Target, an RlpA-like double-psi beta-barrel domain-containing protein from Agaricomycetes: MSSHFSHFTLQLIVPLAGLGACGIVNKDTDYIAAVSHLLFDNYPGYKGGNPNNNPMCGRKVTATYKGKSVTVALTDRCEGCAVTDLDFSPSAFNQLADFALGRLSGVTWVWN

Starting binder, an antibody Fv: VH: QVQLVQSGAEVKKPGASVKVSCKASGYTFTDRNMHWVRQAPGQGLEYMGWIIPLVDLTNYAQKFQGRVTMTRDTSISTVYMEVRRLRSDDTAVYYCATDEGVDFVWGQGTLVTVSS VL: DIVMTQSPSSLSASVGDRVTITCRASQNIYDDLHWYQHEPGKAPKLLIYAADDLQGGVTSRFSGSGSGTDFTLTISTLQPEDFATYYCLQSVTDISTFGGGTKVDIK

Predicted structure:
């Protein structure tokens, strides 16, 4: 379980749809998120080079906000994120709160 | 239960270094981040920095850049925090803390006294 | 690092008083502002997270408000157990920062 003062941001650093760092075509209706480049680039077993080969790719996390939870697969890298930020797809964000809010404070998340 | 147990009190002279240990139990060590906070006598809480044991990544508050080093040994679930070139104003109780939801679980604190 | 300016640094109050404490951030921190109560010899206790969310198990006499750069902790009716030092903490950036603290003393 890895969490602290986590938050989500409205800044979607990768298109809501399209090819992400893991080589997967991401869709807004998928339950997915991007992690910070700091976690992505230093993930155990990742040797640099082709980002599709990062062992983080496809790993799941569960985020919790005010008693609501969503499980997402990590499929992308966020250049502009703070180290523990997650950038959710709209469908995943909406499981926690109205997407129009854009940014949530007090979200925690854990590796599955 | 999540628990952090720190090494014992230290007395040091100015110019020396101190290395405080923080042993974690009750959770998977690489699943949570570790923070260090200190409090000098009569002063407020001061955030020092963090380590992410999973990826061995650290960052330090600007005041401590170049003087503080945090490391970890995953085989014994332990984080270390070292302060070099100690000054009298480094006298403080040093706390490790790990994430627990939106809150922290705190170690018991380690008094480091720097006196000539 | 973001500078958190907490006011006042100390205050004297009586049981039953309404107490307000403020924090000002040197830049926008949205609502990533948390309030802690600290008594010597004990671990800091989280009261309010994300500016206005009450931590479970914390009495509703405590409330938080604000966003952006200006934040307030309010104790509606001060009780004997509330005499302590209070800290704000911002967590928007990789390096969190505490305010300087507010000591609440008995009058």
């Amino acid at each position: 379980m890895s969490s602290h003062f986590s938050h989500f941001t409205l800044q979607l650093i990768v298109p809501l749809a399209g090819l992400g760092a893991c080589g997967i075509v991401n869709k807004d209706t998928d339950y997915i998120a991007a992690v910070s480049h700091l976690l992505f680039d230093n993930y155990p077993g990742y040797k640099g080079g082709n980002p599709n080969n990062n062992p983080m790719c496809g790993r799941k996390v569960t985020a919790t906000y005010k008693g609501k939870s969503v499980t997402v697969a990590l499929t992308d890298r966020c250049e502009g994120c703070a180290v523990t930020d997650l950038d959710f797809s709209p469908s995943a964000f909406n499981q926690l709160a109205d997407f129009a809010l854009g940014r949530l404070s007090g979200v925690t998340w854990v590796w599955n | 239960q999540v628990q952090l147990v720190q090494s014992g009190a230290e007395v040091k002279k100015p110019g020396a270094s101190v290395k405080v240990s923080c042993k974690a139990s009750g959770y998977t060590f690489t699943d949570r981040n570790m923070h260090w906070v200190r409090q000098a006598p009569g002063q407020g809480l001061e955030y020092m920095g963090w380590i992410i044991p999973l990826v061995d990544l650290t960052n330090y508050a600007q005041k401590f850049q170049g003087r503080v080093t945090m490391t970890r040994d995953t085989s014994i679930s332990t984080v270390y925090m070292e302060v070099r070139r100690l000054r009298s104003d480094d006298t403080a109780v040093y706390y490790c803390a790990t994430d627990e939801g939106v809150d922290f679980v705190w170690g018991q604190g380690t008094l480091v006294t720097v006196s000539s | 690092d973001i500078v958190m300016t907490q006011s006042p640094s100390s205050l004297s109050a009586s049981v039953g008083d309404r107490v307000t404490i403020t924090c000002r951030a040197s830049q926008n921190i949205y609502d990533d502002l948390h309030w802690y109560q600290h008594e010597p010899g004990k671990a800091p206790k989280l009261l309010i997270y994300a500016a206005d969310d009450l931590q479970g198990g914390v009495t509703s006499r405590f409330s938080g408000s604000g966003s952006g750069t200006d934040f307030t902790l309010t104790i509606s009716t001060l009780q004997p157990e509330d005499f302590a030092t209070y800290y704000c903490l911002q967590s928007v950036t990789d390096i969190s920062t505490f305010g300087g603290g507010t000591k609440v003393d008995i009058k």

The site is mostly loops, including the N-terminal stretch, Lys66, Val83 and Arg103 to Gly106. A helix adds Leu38, Leu39 and Asn42, and strands add Thr108 and Trp111. Binder residues are marked HC (heavy chain) or LC (light chain) and numbered sequentially along each chain; unmarked residues belong to the target.

All structures and outcomes here are computed predictions, untested by experiment. Each design is built on and compared with the best so far, the incumbent.

## Design 1: HC D99I

HC Asp99, in CDR-H3, rests against Ser3. What does D99I do to affinity?

Prediction: It lowers it sharply. The model no longer places the antibody with confidence. A branched hydrocarbon may be a poor replacement for a carboxylate beside this polar N-terminal stretch.

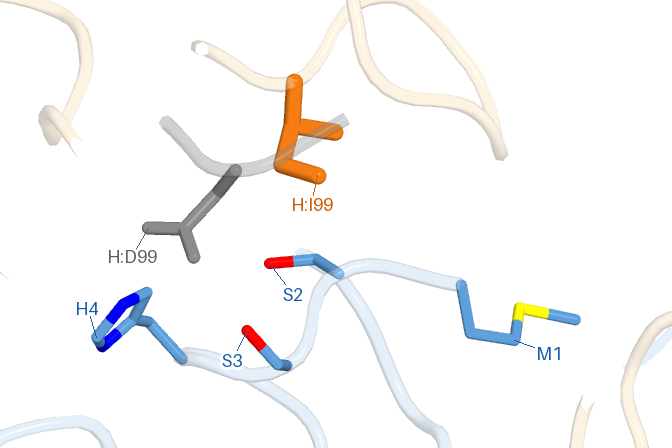
HC D99I near Met1 to His4, with the old side chain gray, the new one orange and target residues blue. The close-ups each come from a single predicted structure, whose polar contacts are dashed; the text counts only contacts that most of the models share.

## Design 2: HC D99Y, LC Y30N

HC Asp99 still meets Ser3, while LC Tyr30 in CDR-L1 lies against Arg103. Do these substitutions strengthen binding?

Prediction: No, binding gets much weaker, and no reliable pose emerges. Crowding near Ser3 or the loss of a ring against arginine could be responsible.

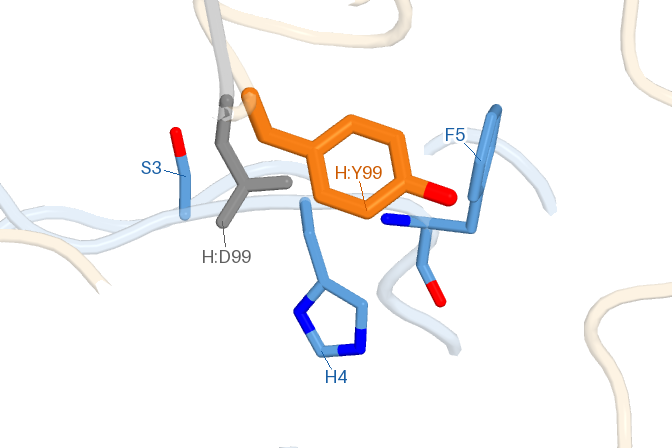
HC D99Y laid onto the earlier pose, beside Ser3, His4 and Phe5.

## Design 3: HC F104W

HC Phe104 in CDR-H3 has no steady contact with the target. Would F104W make a stronger or a weaker candidate?

Prediction: Far weaker, it seems, with an uncertain pose. Contacts do not explain this, though the larger ring might disturb the loop's own packing.

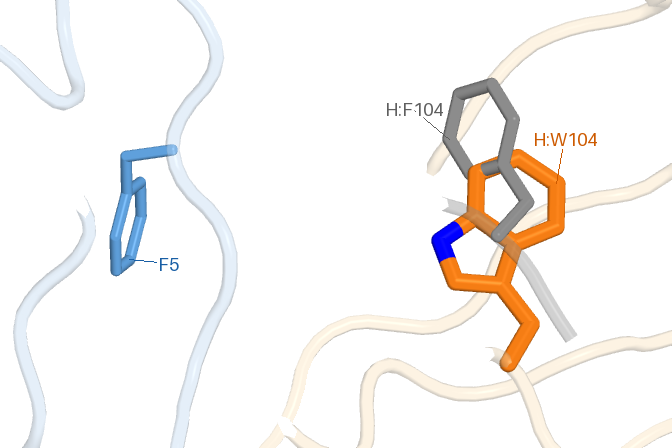
HC F104W near Phe5.

## Design 4: LC D53Y

LC Asp53 in CDR-L2 forms a salt bridge with Lys66. Is D53Y bad news for binding?

Prediction: No, good news: binding rises, and this becomes the incumbent. The tyrosine lies against Lys66 and hydrogen-bonds to its backbone. LC Asp52 picks up a salt bridge to that lysine, and HC Val102 gains contact with Thr108. The ring probably adds packing while its neighbor supplies the charge.

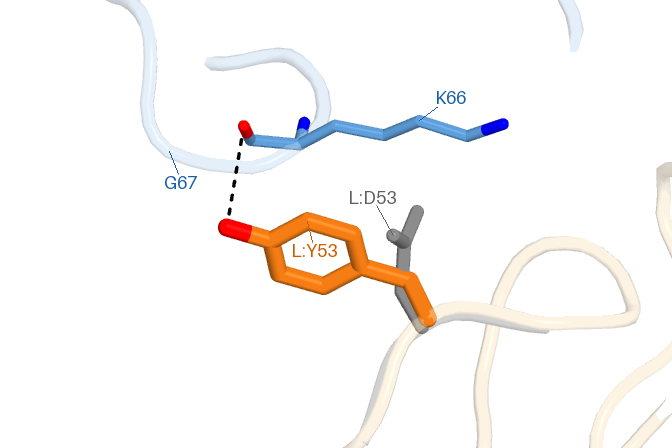
LC D53Y beside Lys66 and Gly67, with the old binder laid onto the new pose.

## Design 5: HC N33S/I52A

HC Asn33 in CDR-H1 only grazes Ser2, His4 and Thr84, while HC Ile52 in CDR-H2 presses on Leu39 and Val83. In which direction does N33S/I52A push binding?

Prediction: Steeply downward, leaving no trustworthy pose. Alanine may leave a gap between two hydrophobic target residues, although the serine could also contribute.

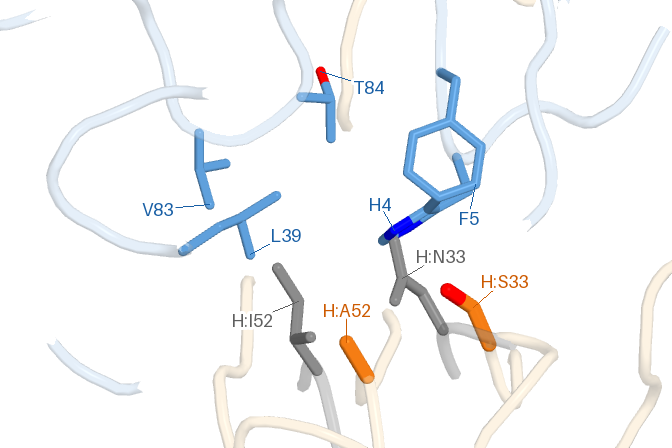
HC N33S/I52A with His4, Phe5, Leu39, Val83 and Thr84.

## Design 6: LC Y53N

LC Tyr53 sits against Lys66 and hydrogen-bonds to its backbone. What does Y53N do to affinity?

Prediction: It lowers it greatly, and the docking becomes uncertain. Asparagine offers the lysine neither a broad ring nor a negative charge, which may explain why it fares worse than both earlier residues.

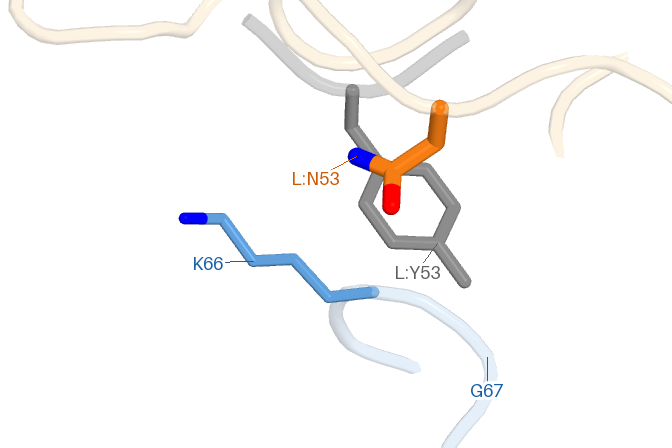
LC Y53N beside Lys66 and Gly67.

## Design 7: LC D31S/D52E/Y53W

All three original residues engage Lys66: LC Asp31 and LC Asp52 through salt bridges, LC Tyr53 through packing and a hydrogen bond. LC Asp31 also hydrogen-bonds to Ser105. Does this trio strengthen binding?

Prediction: No, binding gets far weaker, with no dependable pose. Removing one charge, lengthening another side chain and enlarging the ring may together disrupt the fit around Lys66.

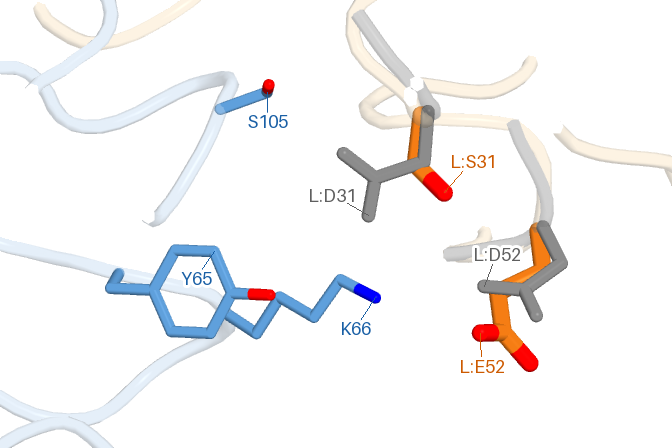
LC D31S/D52E laid onto the earlier pose, near Tyr65, Lys66 and Ser105.

## Design 8: LC Y53F

This substitution removes the hydroxyl from LC Tyr53, which packs against Lys66 and bonds to its backbone. Is Y53F a stronger or a weaker candidate?

Prediction: Neither; it seems equivalent, so tyrosine stays. Phenylalanine keeps the packing without the hydrogen bond. Also lost are the links from LC Asp52 to Lys66, LC Asp31 to Ser105 and HC Val102 to Thr108. The ring appears to matter more than its hydroxyl.

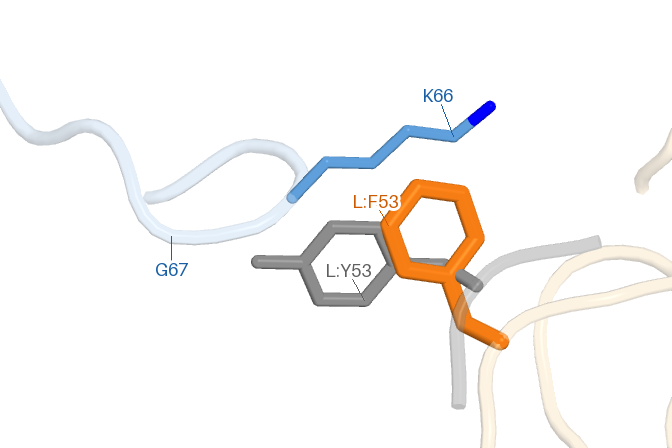
LC Y53F beside Lys66 and Gly67.

## Design 9: LC D52L

In the incumbent, LC Asp52 pairs with Lys66. Is D52L bad news for binding?

Prediction: Yes, binding suffers badly, and the model cannot settle on a pose. Design 8 loses this salt bridge without harm, so a hydrophobic leucine in polar surroundings may be the larger problem.

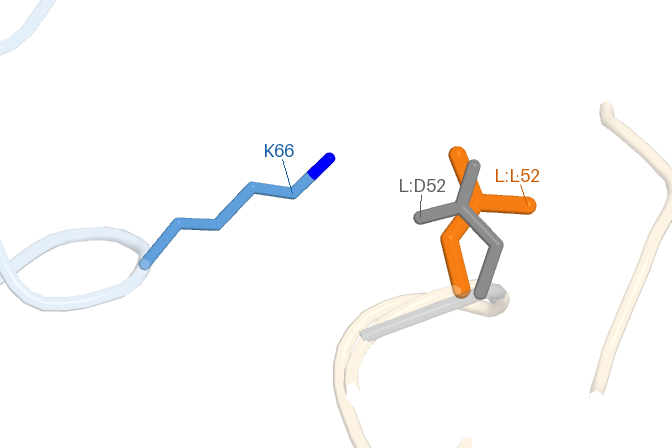
LC D52L laid onto the earlier pose, near Lys66.

## Design 10: HC G101N, LC D31N/S91E

HC Gly101 in CDR-H3 brushes Ser3 and Thr108. LC Asp31 bonds with Lys66 and Ser105, and LC Ser91 in CDR-L3 touches Phe5. Which way do these substitutions push binding?

Prediction: Far downward. HC Asn101 makes a backbone hydrogen bond with Ser3, and LC Glu91 packs against and hydrogen-bonds to His4. LC Asn31, however, only skims Tyr65, Lys66 and Ser105. The new bonds may not repay those lost, though no single substitution can be blamed.

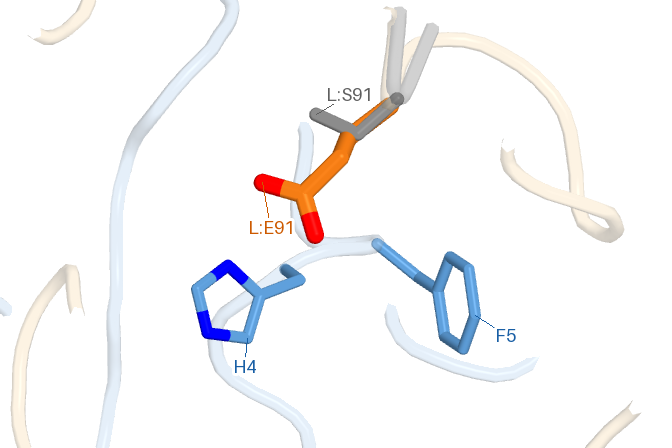
LC S91E beside His4 and Phe5.

## Design 11: HC L54W/V55N, LC V92N

In CDR-H2, HC Leu54 nestles against Tyr43, Pro44 and Trp111, and HC Val55 against Leu39 and Asn42. LC Val92 in CDR-L3 scarcely reaches Arg103. What do these changes do to affinity?

Prediction: They lower it drastically, and no convincing pose remains. Tryptophan may be too bulky for this largely hydrophobic patch, or asparagine too polar.

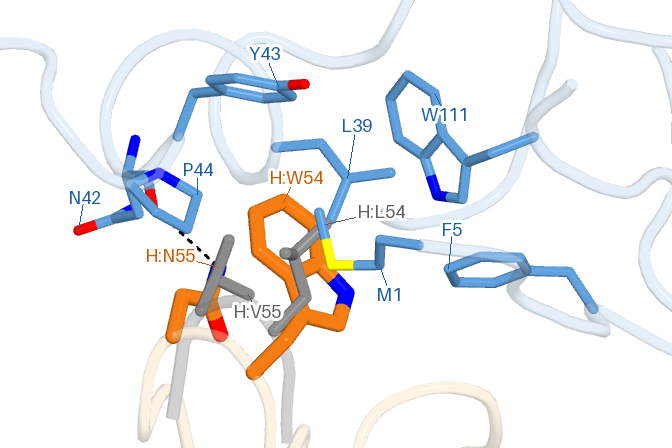
HC L54W/V55N with target residues including Leu39, Asn42, Tyr43, Pro44 and Trp111.

## Design 12: HC M34I, LC Y53N/V92K

HC Met34 in CDR-H1 makes no lasting target contact, LC Tyr53 holds Lys66, and LC Val92 grazes Arg103. Does this combination strengthen binding?

Prediction: No, binding gets much weaker. The pose shifts, with HC Ile34 and LC Asn53 making no steady contact and LC Lys92 merely brushing the target's Asn52, Asn53 and Pro55. Heavy-chain contacts with His4, Tyr43 and Thr108 disappear. LC Y53N is a likely contributor, given design 6.

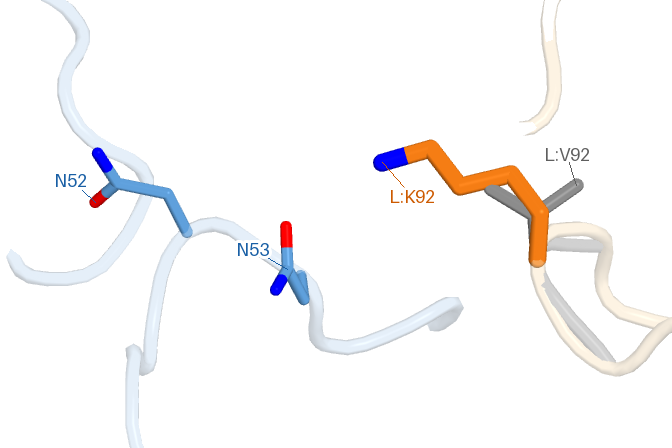
LC V92K near target Asn52 and Asn53, with the old binder laid onto the new pose.

## Design 13: HC R32N/V55M

HC Arg32 in CDR-H1 leans on Ser2, and HC Val55 on Leu39 and Asn42. Is R32N/V55M a stronger or a weaker candidate?

Prediction: Stronger, it seems, and it becomes the incumbent. HC Met55 keeps both contacts and reaches Tyr43, while HC Asn32 hardly meets Ser2. The pose shifts: LC Ala50 meets Ser105, and LC Asp94 packs against Val83 and hydrogen-bonds to its backbone. HC Ile52 releases Val83, HC Leu54 releases Tyr43, and LC Asp52 loses its salt bridge. Flexible methionine may fill the helical patch better, but the two substitutions share the credit.

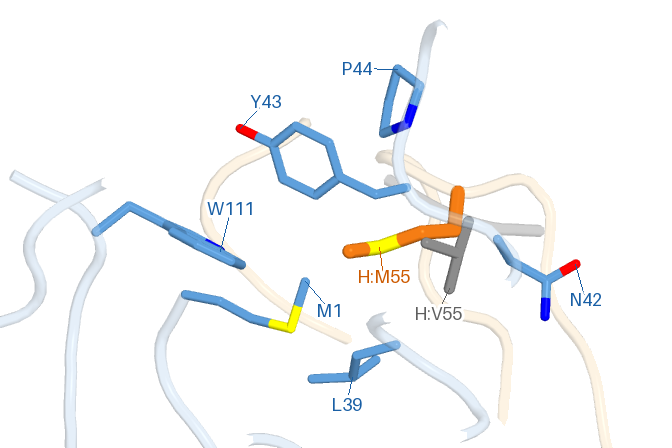
HC V55M with target residues including Leu39, Asn42, Tyr43 and Pro44.

## Design 14: HC N33W, LC Y53D/S91M

HC Asn33 now touches Met1, and LC Tyr53 packs against Lys66. LC Ser91 contacts Phe5 and hydrogen-bonds to its backbone. Are these substitutions bad news for binding?

Prediction: No, binding rises, and all three carry forward. In another shifted pose, HC Trp33 covers Val83 and Thr84, LC Asp53 restores its salt bridge to Lys66, and LC Met91 just reaches Ser6. HC Asp31 gains Trp111, while HC Asp99 loses Ser2 and His4, and HC Phe104 loses Phe5. The broad indole on Val83 plausibly helps, though its effect is not isolated.

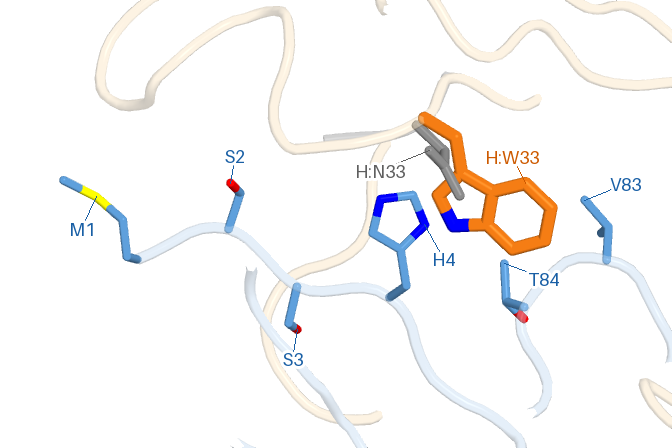
HC N33W with Met1 to His4, Val83 and Thr84.

## Design 15: LC Y30I/D53E

LC Tyr30 lies against Arg103, and LC Asp53 pairs with Lys66. In which direction does Y30I/D53E push binding?

Prediction: Downward. LC Ile30 still touches Arg103, and LC Glu53 keeps the salt bridge while adding packing, so the contacts offer no clear explanation. Arginine may prefer an aromatic partner, or the more flexible glutamate may carry a cost.

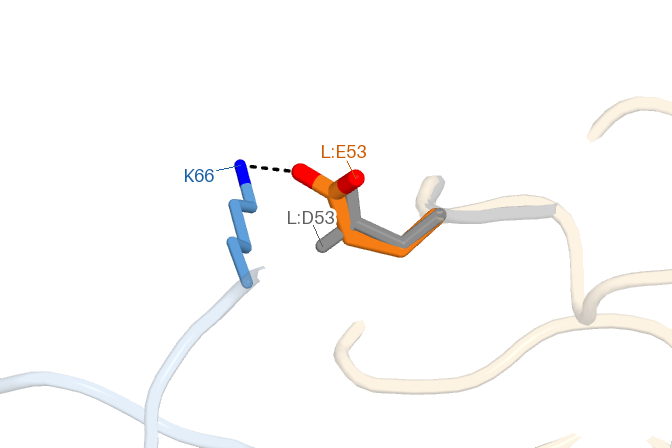
LC D53E beside Lys66.

## Design 16: HC D31N/G101R

HC Asp31 in CDR-H1 makes a backbone hydrogen bond with His4 and rests on Trp111. HC Gly101 lightly touches Phe5 and Thr108. What does D31N/G101R do to affinity?

Prediction: It lowers it severely, and the pose becomes unreliable. Both designs that replace HC Gly101 fare badly, hinting at limited room or a need for glycine's flexibility, but each carries other changes.

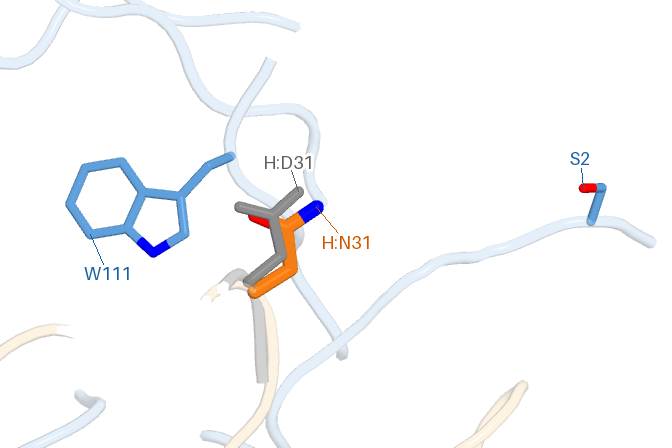
HC D31N near Ser2 and Trp111.

## Design 17: HC L54M, LC D53W

HC Leu54 sits on Pro44 and Trp111, and LC Asp53 bridges to Lys66. Does this pair strengthen binding?

Prediction: No, binding stays about the same, and the incumbent remains. HC Met54 keeps leucine's contacts, while LC Trp53 trades the salt bridge for packing on Lys66. Both swaps look tolerable, unless their effects cancel.

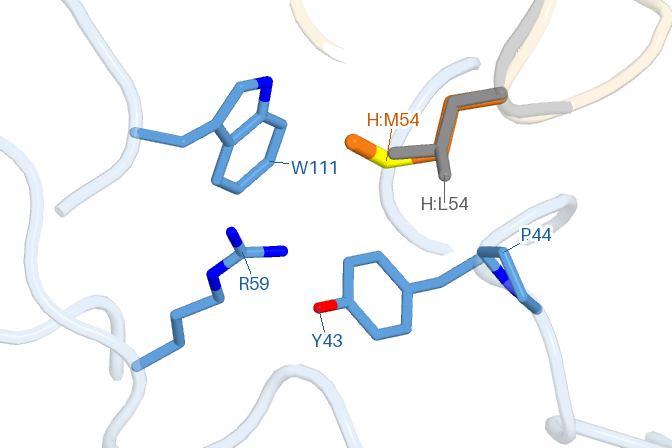
HC L54M with Tyr43, Pro44, Arg59 and Trp111.

## Design 18: HC L54Y/D99S, LC D31L

HC Leu54 contacts Pro44 and Trp111, HC Asp99 now packs against Phe5, and LC Asp31 hydrogen-bonds to Ser105. Is this variant a stronger or a weaker candidate?

Prediction: Weaker, it seems. HC Tyr54 keeps Pro44 but exchanges Trp111 for Tyr43, HC Ser99 meets His4 instead of Phe5, and LC Leu31 only grazes Ser105. LC Asp32 also loses Ser105, though LC Asp94 gains Ala82. The looser hold on Ser105 and Trp111 may account for the decline.

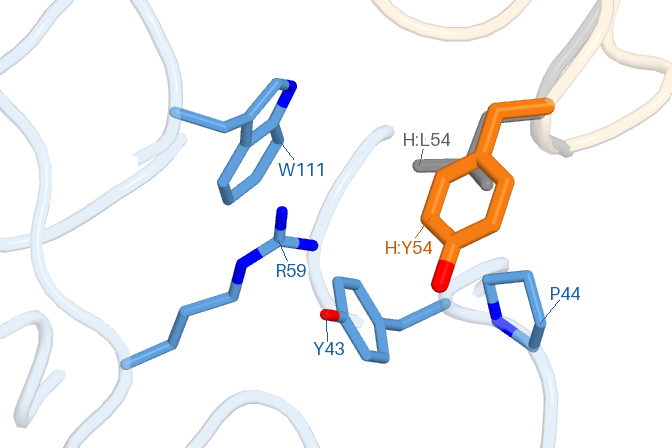
HC L54Y with Tyr43, Pro44, Arg59 and Trp111.

## What this target wants

Design 14 is the overall best, with a confidently modelled interface and much stronger predicted binding than the start. It carries HC R32N/N33W/V55M and LC S91M, with LC position 53 back at aspartate.

Final sequence: VH: QVQLVQSGAEVKKPGASVKVSCKASGYTFTDNWMHWVRQAPGQGLEYMGWIIPLMDLTNYAQKFQGRVTMTRDTSISTVYMEVRRLRSDDTAVYYCATDEGVDFVWGQGTLVTVSS VL: DIVMTQSPSSLSASVGDRVTITCRASQNIYDDLHWYQHEPGKAPKLLIYAADDLQGGVTSRFSGSGSGTDFTLTISTLQPEDFATYYCLQMVTDISTFGGGTKVDIK

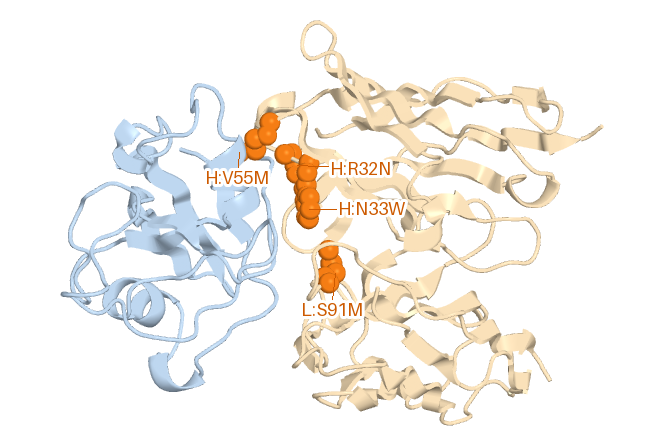
The final complex, with the target pale blue, the binder pale orange and side chains that differ from the start as orange spheres.

The predictions favor hydrophobic heavy-chain contacts: HC Trp33 and HC Trp50 on Val83, HC Leu57 on Leu38, and HC Met55 along Leu39, Asn42 and Tyr43. Against Pro44 and Trp111, HC position 54 suits leucine or methionine; aromatics there appear only in poorer combinations.

On the light chain, they favor aspartate or an aromatic ring at LC position 53 for Lys66, LC Tyr30 on Arg103, and hydrogen bonds from LC Asp31 to Ser105 and LC Asp94 to the Val83 backbone.

The clearest things to avoid, each tested alone, are isoleucine at HC 99, tryptophan at HC 104, leucine at LC 52 and asparagine at LC 53. More tentatively, the predictions favor leaving HC Asp99, HC Gly101 and LC Asp31 in place, since every design that replaces one falls behind.